# Antibody Fv substitutions against a YlxR family protein

The target is a YlxR family protein from a Clostridiaceae bacterium, possibly a single domain of it: MCVACKTRKDKSELLRVVLMPDGRTEIDPSGKMPGRGAYVCKDDKCIAQALKANQLQRGLKTQVDADTMDRLKSIEITEEQR

The starting design is an antibody Fv of 223 residues: VH: EVQLEQSGAELMKPGASVKISCKATGYTTRLQYFEWIKQRPGHSLEWIGEIVINVGLIYYNEKVKGKVTFTADASSNTAYMQLSSLTSEDSAVYYCARYVLSGEYWGQGTTLTVSS VL: DIELTQSPATLSVTPGDSVSLSCRASQSVGSNLHWYQQKSHESPRLLIKYATKLVSGIPSRFSGSGSGTDFTLSINSVETEDFGVYFCQQSYGTTYTFGGGTKLDIK

The two are predicted to dock like this:
Amino acid sequence: MCVACKTRKDKSELLRVVLMPDGRTEIDPSGKMPGRGAYVCKDDKCIAQALKANQLQRGLKTQVDADTMDRLKSIEITEEQR
Amino acid sequence: EVQLEQSGAELMKPGASVKISCKATGYTTRLQYFEWIKQRPGHSLEWIGEIVINVGLIYYNEKVKGKVTFTADASSNTAYMQLSSLTSEDSAVYYCARYVLSGEYWGQGTTLTVSS
Amino acid sequence: DIELTQSPATLSVTPGDSVSLSCRASQSVGSNLHWYQQKSHESPRLLIKYATKLVSGIPSRFSGSGSGTDFTLSINSVETEDFGVYFCQQSYGTTYTFGGGTKLDIK
Repeated sequence: MCVACKTRKDKSELLRVVLMPDGRTEIDPSGKMPGRGAYVCKDDKCIAQALKANQLQRGLKTQVDADTMDRLKSIEITEEQR
Repeated sequence: EVQLEQSGAELMKPGASVKISCKATGYTTRLQYFEWIKQRPGHSLEWIGEIVINVGLIYYNEKVKGKVTFTADASSNTAYMQLSSLTSEDSAVYYCARYVLSGEYWGQGTTLTVSS
Repeated sequence: DIELTQSPATLSVTPGDSVSLSCRASQSVGSNLHWYQQKSHESPRLLIKYATKLVSGIPSRFSGSGSGTDFTLSINSVETEDFGVYFCQQSYGTTYTFGGGTKLDIK
């Protein structure tokens, strides 16, 4: 389920952000990285909403790394643009 | 490197409206966040709100609803803030700011003076 | 809204002194607390993001600590270019807020 729009979608339509066992957060394109995951639609509006009001942090129950936040602001969403 | 260029100082009468611009140049992200901040002389910074210009998401500080309107021109990477029904309480420096990758960038500020 | 209370309001120091500036939030903001410096007639400059992370290009004499409601900005061996006003800002809520500021004066 996307943390922003609350819509359930196939995991291929979702971007996963993961809290890894070592405490770092990371964007997980494989869906297979170990740790707690939070999901957001591969959609600019959902990503922009999720970065506001700590929606990812609530889903992960932790602070998202600043570098991860910055990368989400610039991520390419190729499936929806083709 | 990102640079934010704001429109020039404004001298206005009470009851008027004014529009302040903030143009981003240089490298930009696809999601373009513009923050608007007010600072009255001798006072702290006050967050007015945020616009994400590519997707049209707008967030206002509840205290400024009805006073402020955000618009944008995504093709020119320009955000606008309109202030209506001006009073002396609106006299301040207004900043735009952006958060990008390894830091944040601030415009030079736009001084608004509202006087009779 | 989440109130941020900064103390002291003014701090006078001699270059070389080490200082700590306090910011207290009215409710927990986790680590969503950021520190800015503003010099006279300039735009604010981000020093510390997410409570503890030093921004690239900021001198290592600056550091941040804390989480939840109590936060500290520390300046080890203050230099003359450090005087100005320091603000904390939270990004936990939908409405961002700033503290009232701490003015750092050279004695």

All structures and outcomes below are computed predictions, and none has been checked by experiment. Numbering runs sequentially along each chain and follows no antibody scheme. Binder residues carry the label VH or VL, and unlabelled residues belong to the target.

The site is largely helical. In the starting model, CDR-H1 and CDR-H2 cover the stretch from D44 to K52, with CDR-H1 also reaching K73, S74 and I75. CDR-H3 and CDR-L2 touch D70 and A66, respectively. CDR-L3 meets K52 and the loop residue N54, while CDR-L1 meets Q63 in another loop.

## VH L31W

For the VH L31W variant, the predicted strength of binding shrinks relative to the starting design. The CDR-H1 leucine rests against D44, I47 and A48, and its backbone hydrogen-bonds to that of K73. With tryptophan, no reliable placement on the target emerges, so the new contacts are unknown. The rigid indole may fit poorly between these two target segments. The leucine stays.

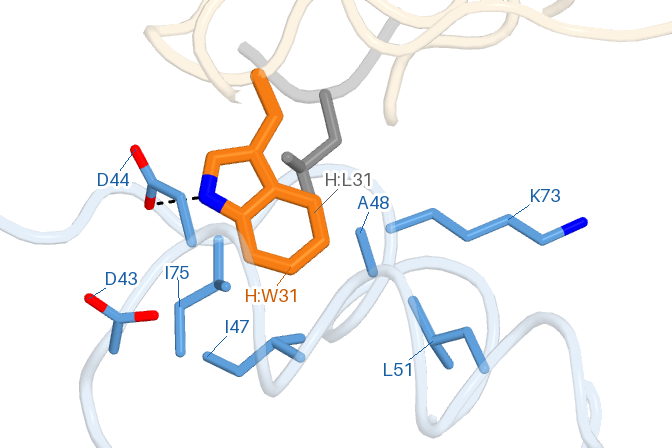
VH L31W beside target D44, I47, A48 and K73, with the old side chain in gray, the new one in orange and target residues in blue. In every panel, a dashed line is a polar contact in that particular model; a bond that most other predictions lack is treated as absent in the text.

## VH V100A + VL G30L + VL T94V

If the binder undergoes VH V100A + VL G30L + VL T94V, its complex with the target is expected to form more readily. VL L30 gives CDR-L1 a side chain that lies against Q63, where glycine makes no stable contact. VL V94 keeps the threonine's backbone hydrogen bond to K52, and VH position 100 has no lasting contact in either form.

Elsewhere, VH W47 settles against K52, VH N54 bonds to D44 and VL N32 bonds to Q57, while VL Y96 loses its hydrogen bond to K52. The added packing on Q63 is a plausible contributor, but this design cannot separate the substitutions. All three are carried forward in the best design so far.

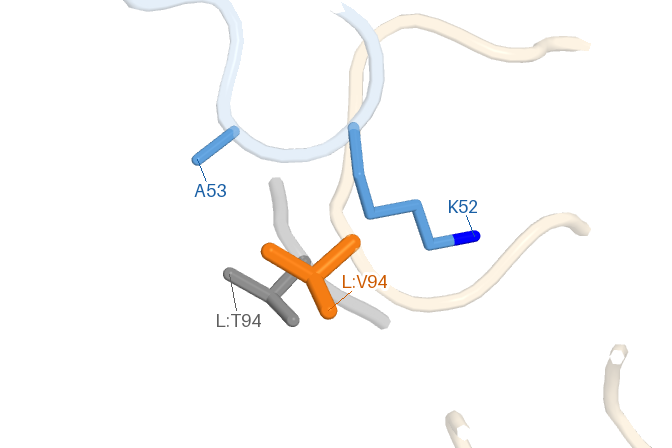
VL T94V with target K52 and A53.

## VH Y27N

With VH Y27N, predicted binding stays about where it is in the best design so far. Neither tyrosine nor asparagine at this CDR-H1 position holds a steady contact with the target, which probably explains why losing the ring matters so little. The tyrosine is retained.

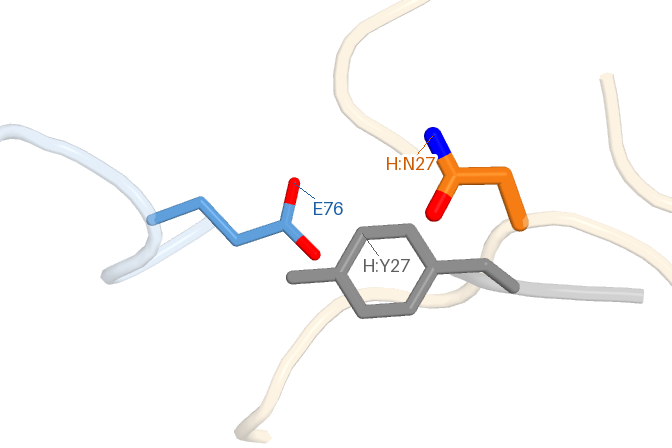
VH Y27N with target E76.

## VH L57Y

The substitution VH L57Y loosens the binder's modelled hold on the target. This CDR-H2 leucine lies across K45, A48 and Q49 on one face of a helix. Tyrosine keeps Q49 and reaches K52, but gives up K45 and A48. The VH N54 hydrogen bond to D44 also goes, although the VL S91 backbone gains one to N54. A compact aliphatic group seems to suit the surface around the small A48 better than a long ring does. The substitution is dropped.

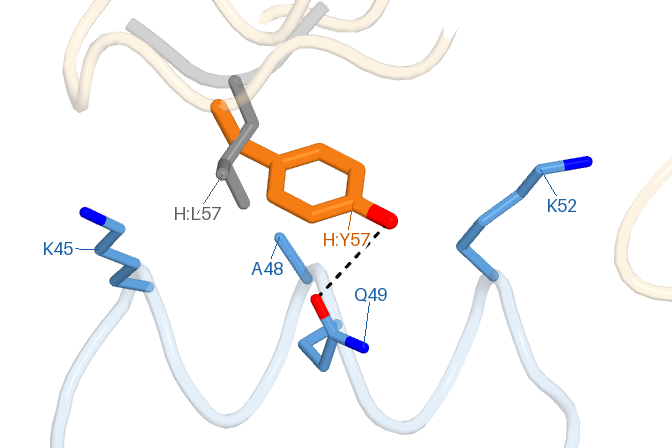
VH L57Y with target K45, A48, Q49 and K52.

## VH R30Y

In the VH R30Y variant, predicted recognition of the target is poorer. The CDR-H1 arginine forms a salt bridge with D44. Tyrosine still hydrogen-bonds to D44 and lies against both D44 and E76, but it has no charge to offer. The hydrogen bonds from VH N54 to D44 and from VL N32 to Q57 disappear as well. A neutral donor appears to be an incomplete replacement for a cation beside this acidic residue, and the arginine stays.

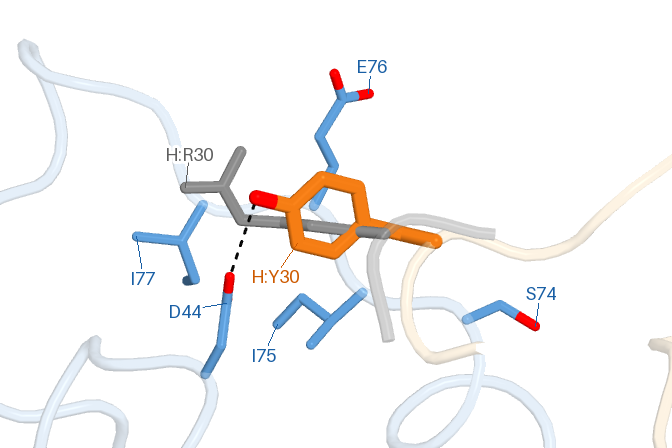
VH R30Y with target D44, S74, I75 and E76.

## VL S31P

For the VL S31P variant, the computed strength of binding falls. The CDR-L1 serine touches Q63 and hydrogen-bonds to it through its backbone. Proline preserves the touch but not the bond. Neighbouring VL N32 loses its hydrogen bonds to Q57 and Q63, and VH W47 leaves K52. Proline lacks a backbone NH and restricts loop geometry, and either property could upset this polar network. The serine is kept.

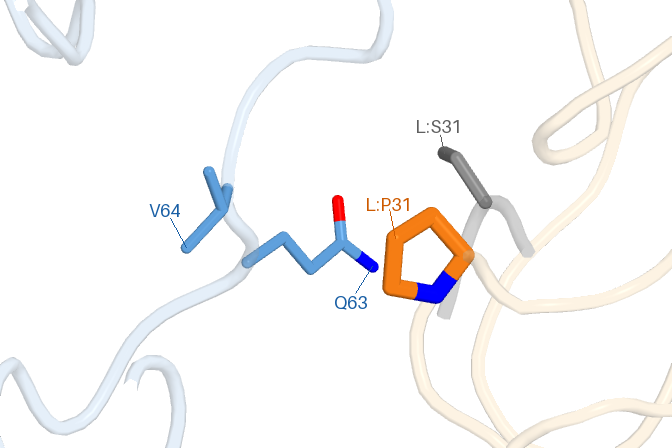
VL S31P with target Q63 and V64.

## VH L31R

With VH L31R, the complex is predicted to form far more readily. Arginine retains the leucine's packing on D44 and I47, though not on A48. It adds a salt bridge with D44 and hydrogen bonds to the backbone of L72, K73 and I75. Nearby, VH Y33 and VH Y99 gain bonds to the backbone of K73 and D70, respectively. VH T29 slips from S74, and VH N54 lets go of D44.

L72 to I75 is where a target helix ends, and helix ends typically expose carbonyl oxygens. A flexible side chain with a positive, hydrogen-donating tip can serve both these and the aspartate, which neither leucine nor tryptophan can do. This probably accounts for the large gain. The variant becomes the best design so far.

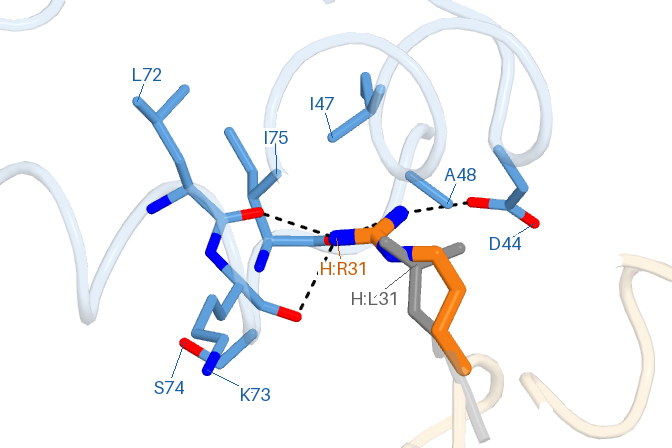
VH L31R with target D44, I47, L72, K73 and I75.

## VL Y50L

With VL Y50L, predicted binding goes down sharply. The CDR-L2 tyrosine covers A66 and M69, whereas leucine reaches only A66. VH Y99 also loses its packing and hydrogen bonds at D70, and renewed contact between VH T29 and S74 does not compensate. The ring may be needed both to span this helical surface and to keep CDR-H3 seated beside it. The tyrosine remains.

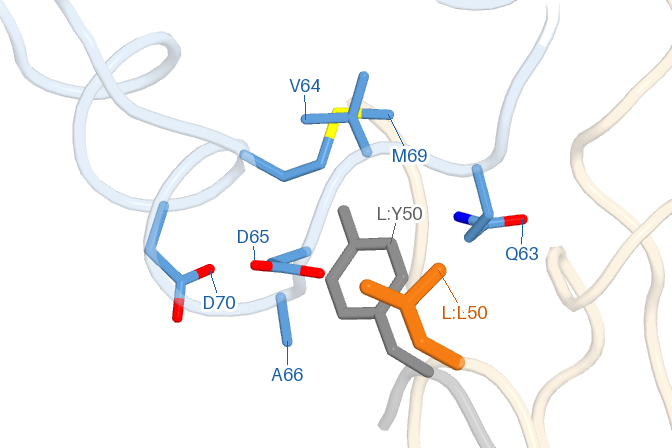
VL Y50L with target A66, M69 and D70.

## VH R31E

The substitution VH R31E makes the modelled hold on the target much looser, and the variant has no dependable bound pose. Glutamate cannot donate the arginine's hydrogen bonds to the backbone of L72, K73 and I75, and it would bring a negative charge next to D44. The outcome supports the inference that this pocket favors a cationic donor. The arginine is retained.

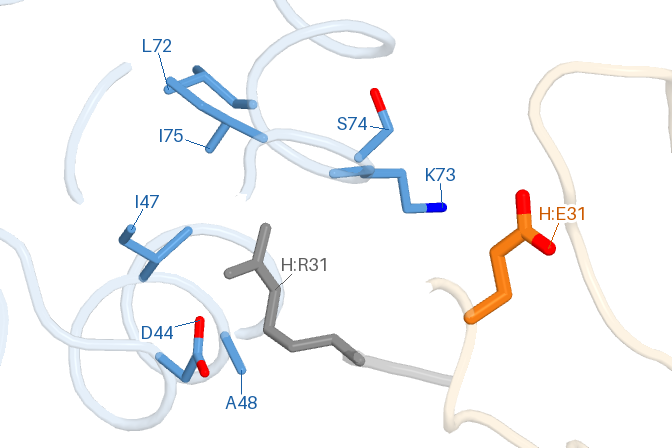
VH R31E, with the variant laid onto the earlier design's pose, near target D44, I47, L72, K73 and I75.

## VH T29K + VH R30Y + VH R31M

In the VH T29K + VH R30Y + VH R31M variant, predicted recognition is far poorer. VH K29 forms a salt bridge with E76, which the threonine only grazes. VH Y30 lies against S74 and E76 but lacks the arginine's salt bridge with D44 and backbone bond to E76. VH M31 makes no stable contact, so the whole network of VH R31 is lost.

VH Y33 and VH V52 move against A48, and VH Y33 loses its bond to the K73 backbone. The individual effects are not resolved, but a new charge pair at E76 apparently cannot offset the removal of both arginines from D44. None of the substitutions is kept.

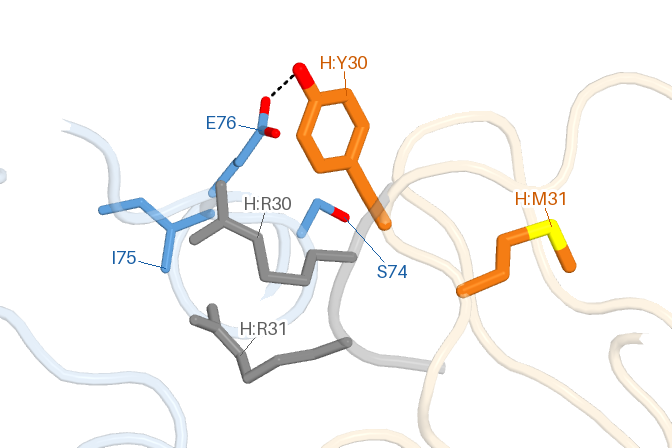
VH R31M and VH R30Y, with the old binder laid onto the new pose, beside target S74, I75 and E76.

## VL L30Q

For the VL L30Q variant, the predicted strength of binding shrinks greatly. Glutamine lies against Q63 just as leucine does, so the local contacts do not explain the size of the loss. Other contacts shift: VL S31 no longer rests on Q63, VL Y92 loses its backbone bond to N54, and VH W47 leaves K52. In exchange, VH Y33 meets A48 and L51, and VH E50 pairs with K52. A nonpolar side chain here may help to seat the light chain. The leucine stays.

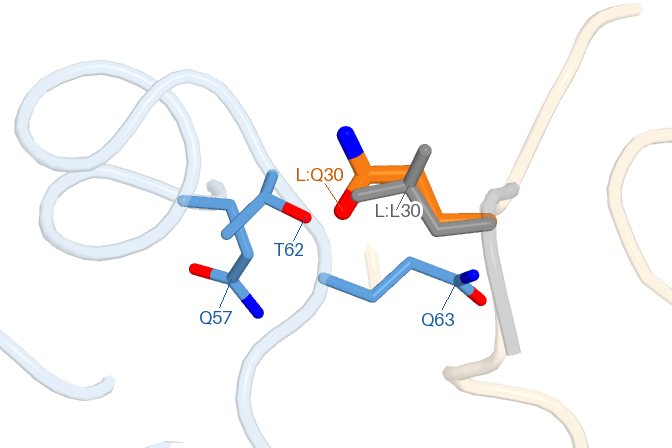
VL L30Q with target Q57, T62 and Q63.

## VH Y59I + VH L101N + VL N32L

If the binder undergoes VH Y59I + VH L101N + VL N32L, the complex is expected to form far less readily, and no trustworthy pose is obtained. In the best design so far, VH Y59 rests on K52, VH L101 on D70 and S74, and VL N32 hydrogen-bonds to Q57 and Q63. Leucine cannot make those side-chain bonds, and isoleucine offers no aromatic face to the lysine. With three regions altered together, the cause remains uncertain. The set is discarded.

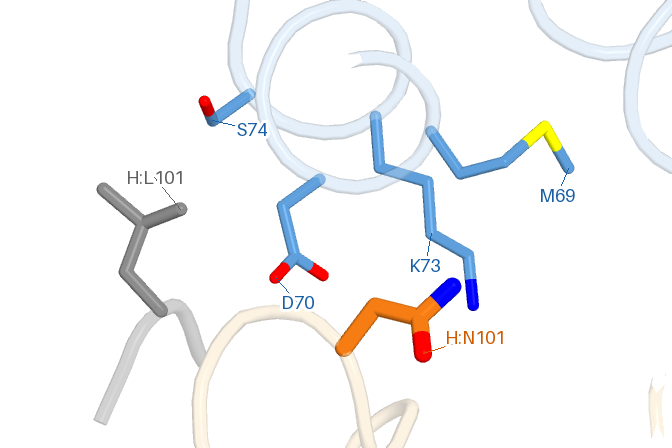
VH L101N, with the variant laid onto the earlier design's pose, near target M69, D70, K73 and S74.

## VL Y92W

With VL Y92W, predicted binding goes up. Both residues lie against N54 and hydrogen-bond to it through the CDR-L3 backbone, but tryptophan also reaches Q57 and R58. In addition, VL V94 meets A53 and VH E50 settles against K52. The broader ring probably helps by covering the long glutamine and arginine side chains while leaving the backbone bond intact. This variant is now the best design so far.

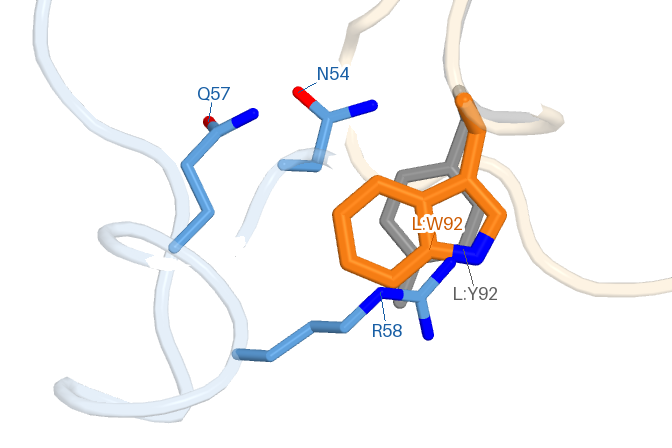
VL Y92W with target N54, Q57 and R58.

## VL L30G + VL G93A + VL Y96H

The combination VL L30G + VL G93A + VL Y96H loosens the computed hold on the target. VL G30 only brushes Q63, and VL N32 loses its hydrogen bond to that residue. VL A93 has no stable contact, whereas the glycine grazes K52. VL H96 replaces the tyrosine's packing on K52 with a hydrogen bond, and VH E50 switches from packing on K52 to a salt bridge.

New polar contacts with the lysine thus do not rescue the design. The result fits a benefit from leucine at VL position 30, though it does not isolate one. The substitutions are not carried forward.

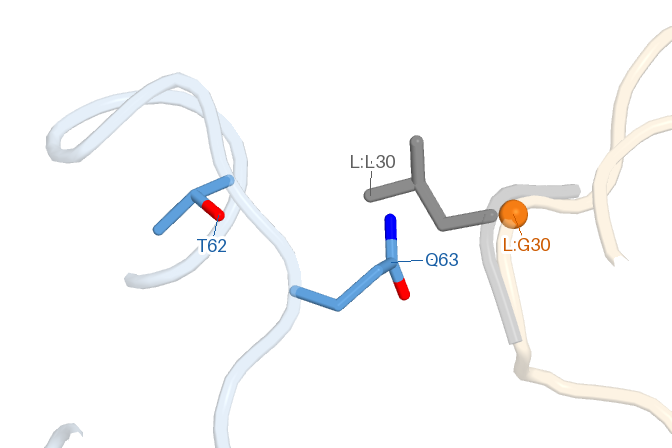
VL L30G with target T62 and Q63.

## VH R30K + VH S102G + VL W92Y

In the VH R30K + VH S102G + VL W92Y variant, modelled recognition is much poorer. VH K30 preserves the salt bridge with D44 but not the backbone bond to E76. VH position 102 has no steady contact before or after. VL Y92 gives up Q57 and R58, and the contacts of VL V94 with A53 and VH E50 with K52 go too. VH Y99 also loses its bond to the D70 backbone.

Reverting the tryptophan probably contributes, since the opposite substitution helps on its own. The shares of the two VH substitutions are unknown. None of the three is kept.

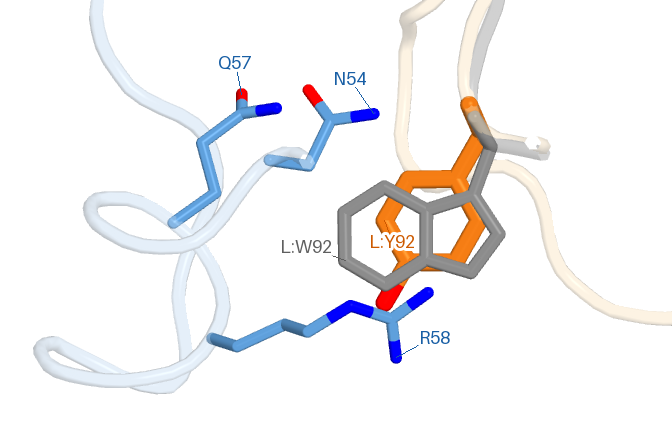
VL W92Y with target N54, Q57 and R58.

## VH L101N

For the VH L101N variant, the predicted strength of binding persists at about the same level. The CDR-H3 leucine touches S74, while asparagine makes no lasting contact, and VH E50 no longer rests on K52. These contacts appear dispensable. This also points to VH Y59I or VL N32L as the likelier source of the loss in the earlier combination, although that design had tyrosine at VL position 92. The leucine is retained.

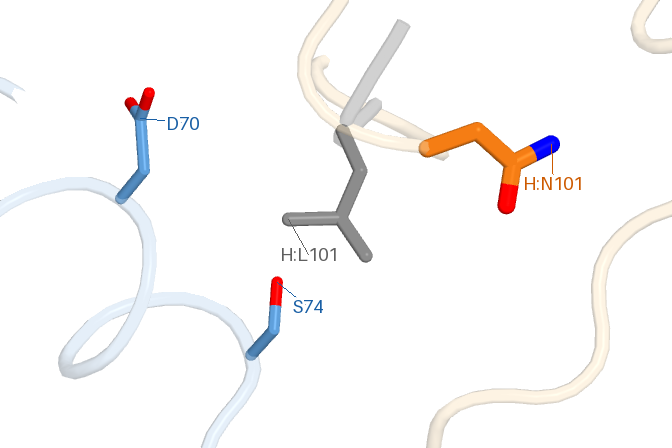
VH L101N with target D70 and S74.

## The resulting design

The best design overall carries VH L31R + VH V100A + VL G30L + VL Y92W + VL T94V. It is predicted to bind far better than the starting design, and its interface is modelled with confidence.

Its sequence is: VH: EVQLEQSGAELMKPGASVKISCKATGYTTRRQYFEWIKQRPGHSLEWIGEIVINVGLIYYNEKVKGKVTFTADASSNTAYMQLSSLTSEDSAVYYCARYALSGEYWGQGTTLTVSS VL: DIELTQSPATLSVTPGDSVSLSCRASQSVLSNLHWYQQKSHESPRLLIKYATKLVSGIPSRFSGSGSGTDFTLSINSVETEDFGVYFCQQSWGVTYTFGGGTKLDIK

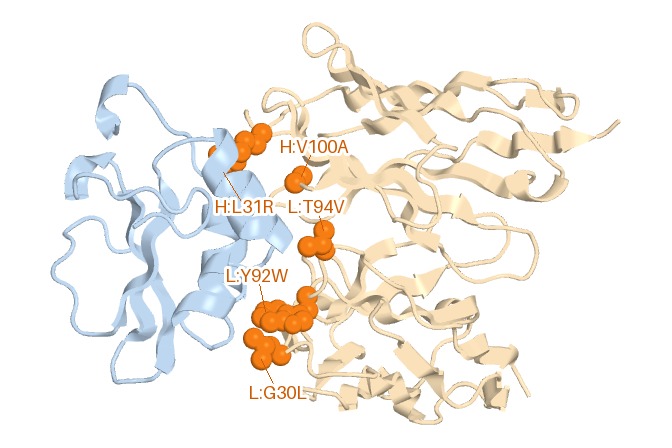
The whole final complex, with the target in pale blue, the binder in pale orange and the side chains that differ from the start as orange spheres.

## What the target wants from a binder

The predictions favor positive charge in CDR-H1 facing D44. Arginine at VH position 31 is the clearest case, as it pairs with D44 and bonds to the backbone from L72 to I75. A second arginine at VH position 30 is preferred to tyrosine.

Elsewhere, the models favor side chains matched to each surface: leucine at VH position 57 over K45, A48 and Q49, tyrosine at VL position 50 over A66 and M69, and tryptophan at VL position 92 over N54, Q57 and R58. Around Q63, they favor leucine at VL position 30 with the hydrogen bonds of VL S31 and VL N32 intact. K52 is surrounded by VH W47, VH Y59 and VL Y96, though their separate contributions are untested. VH positions 27 and 101 tolerate asparagine.

The predictions argue against an acidic or bulky aromatic residue at VH position 31, tyrosine at VH position 57, and trimming VL Y50 to leucine. In CDR-L1, they disfavor glutamine at position 30 and proline at position 31.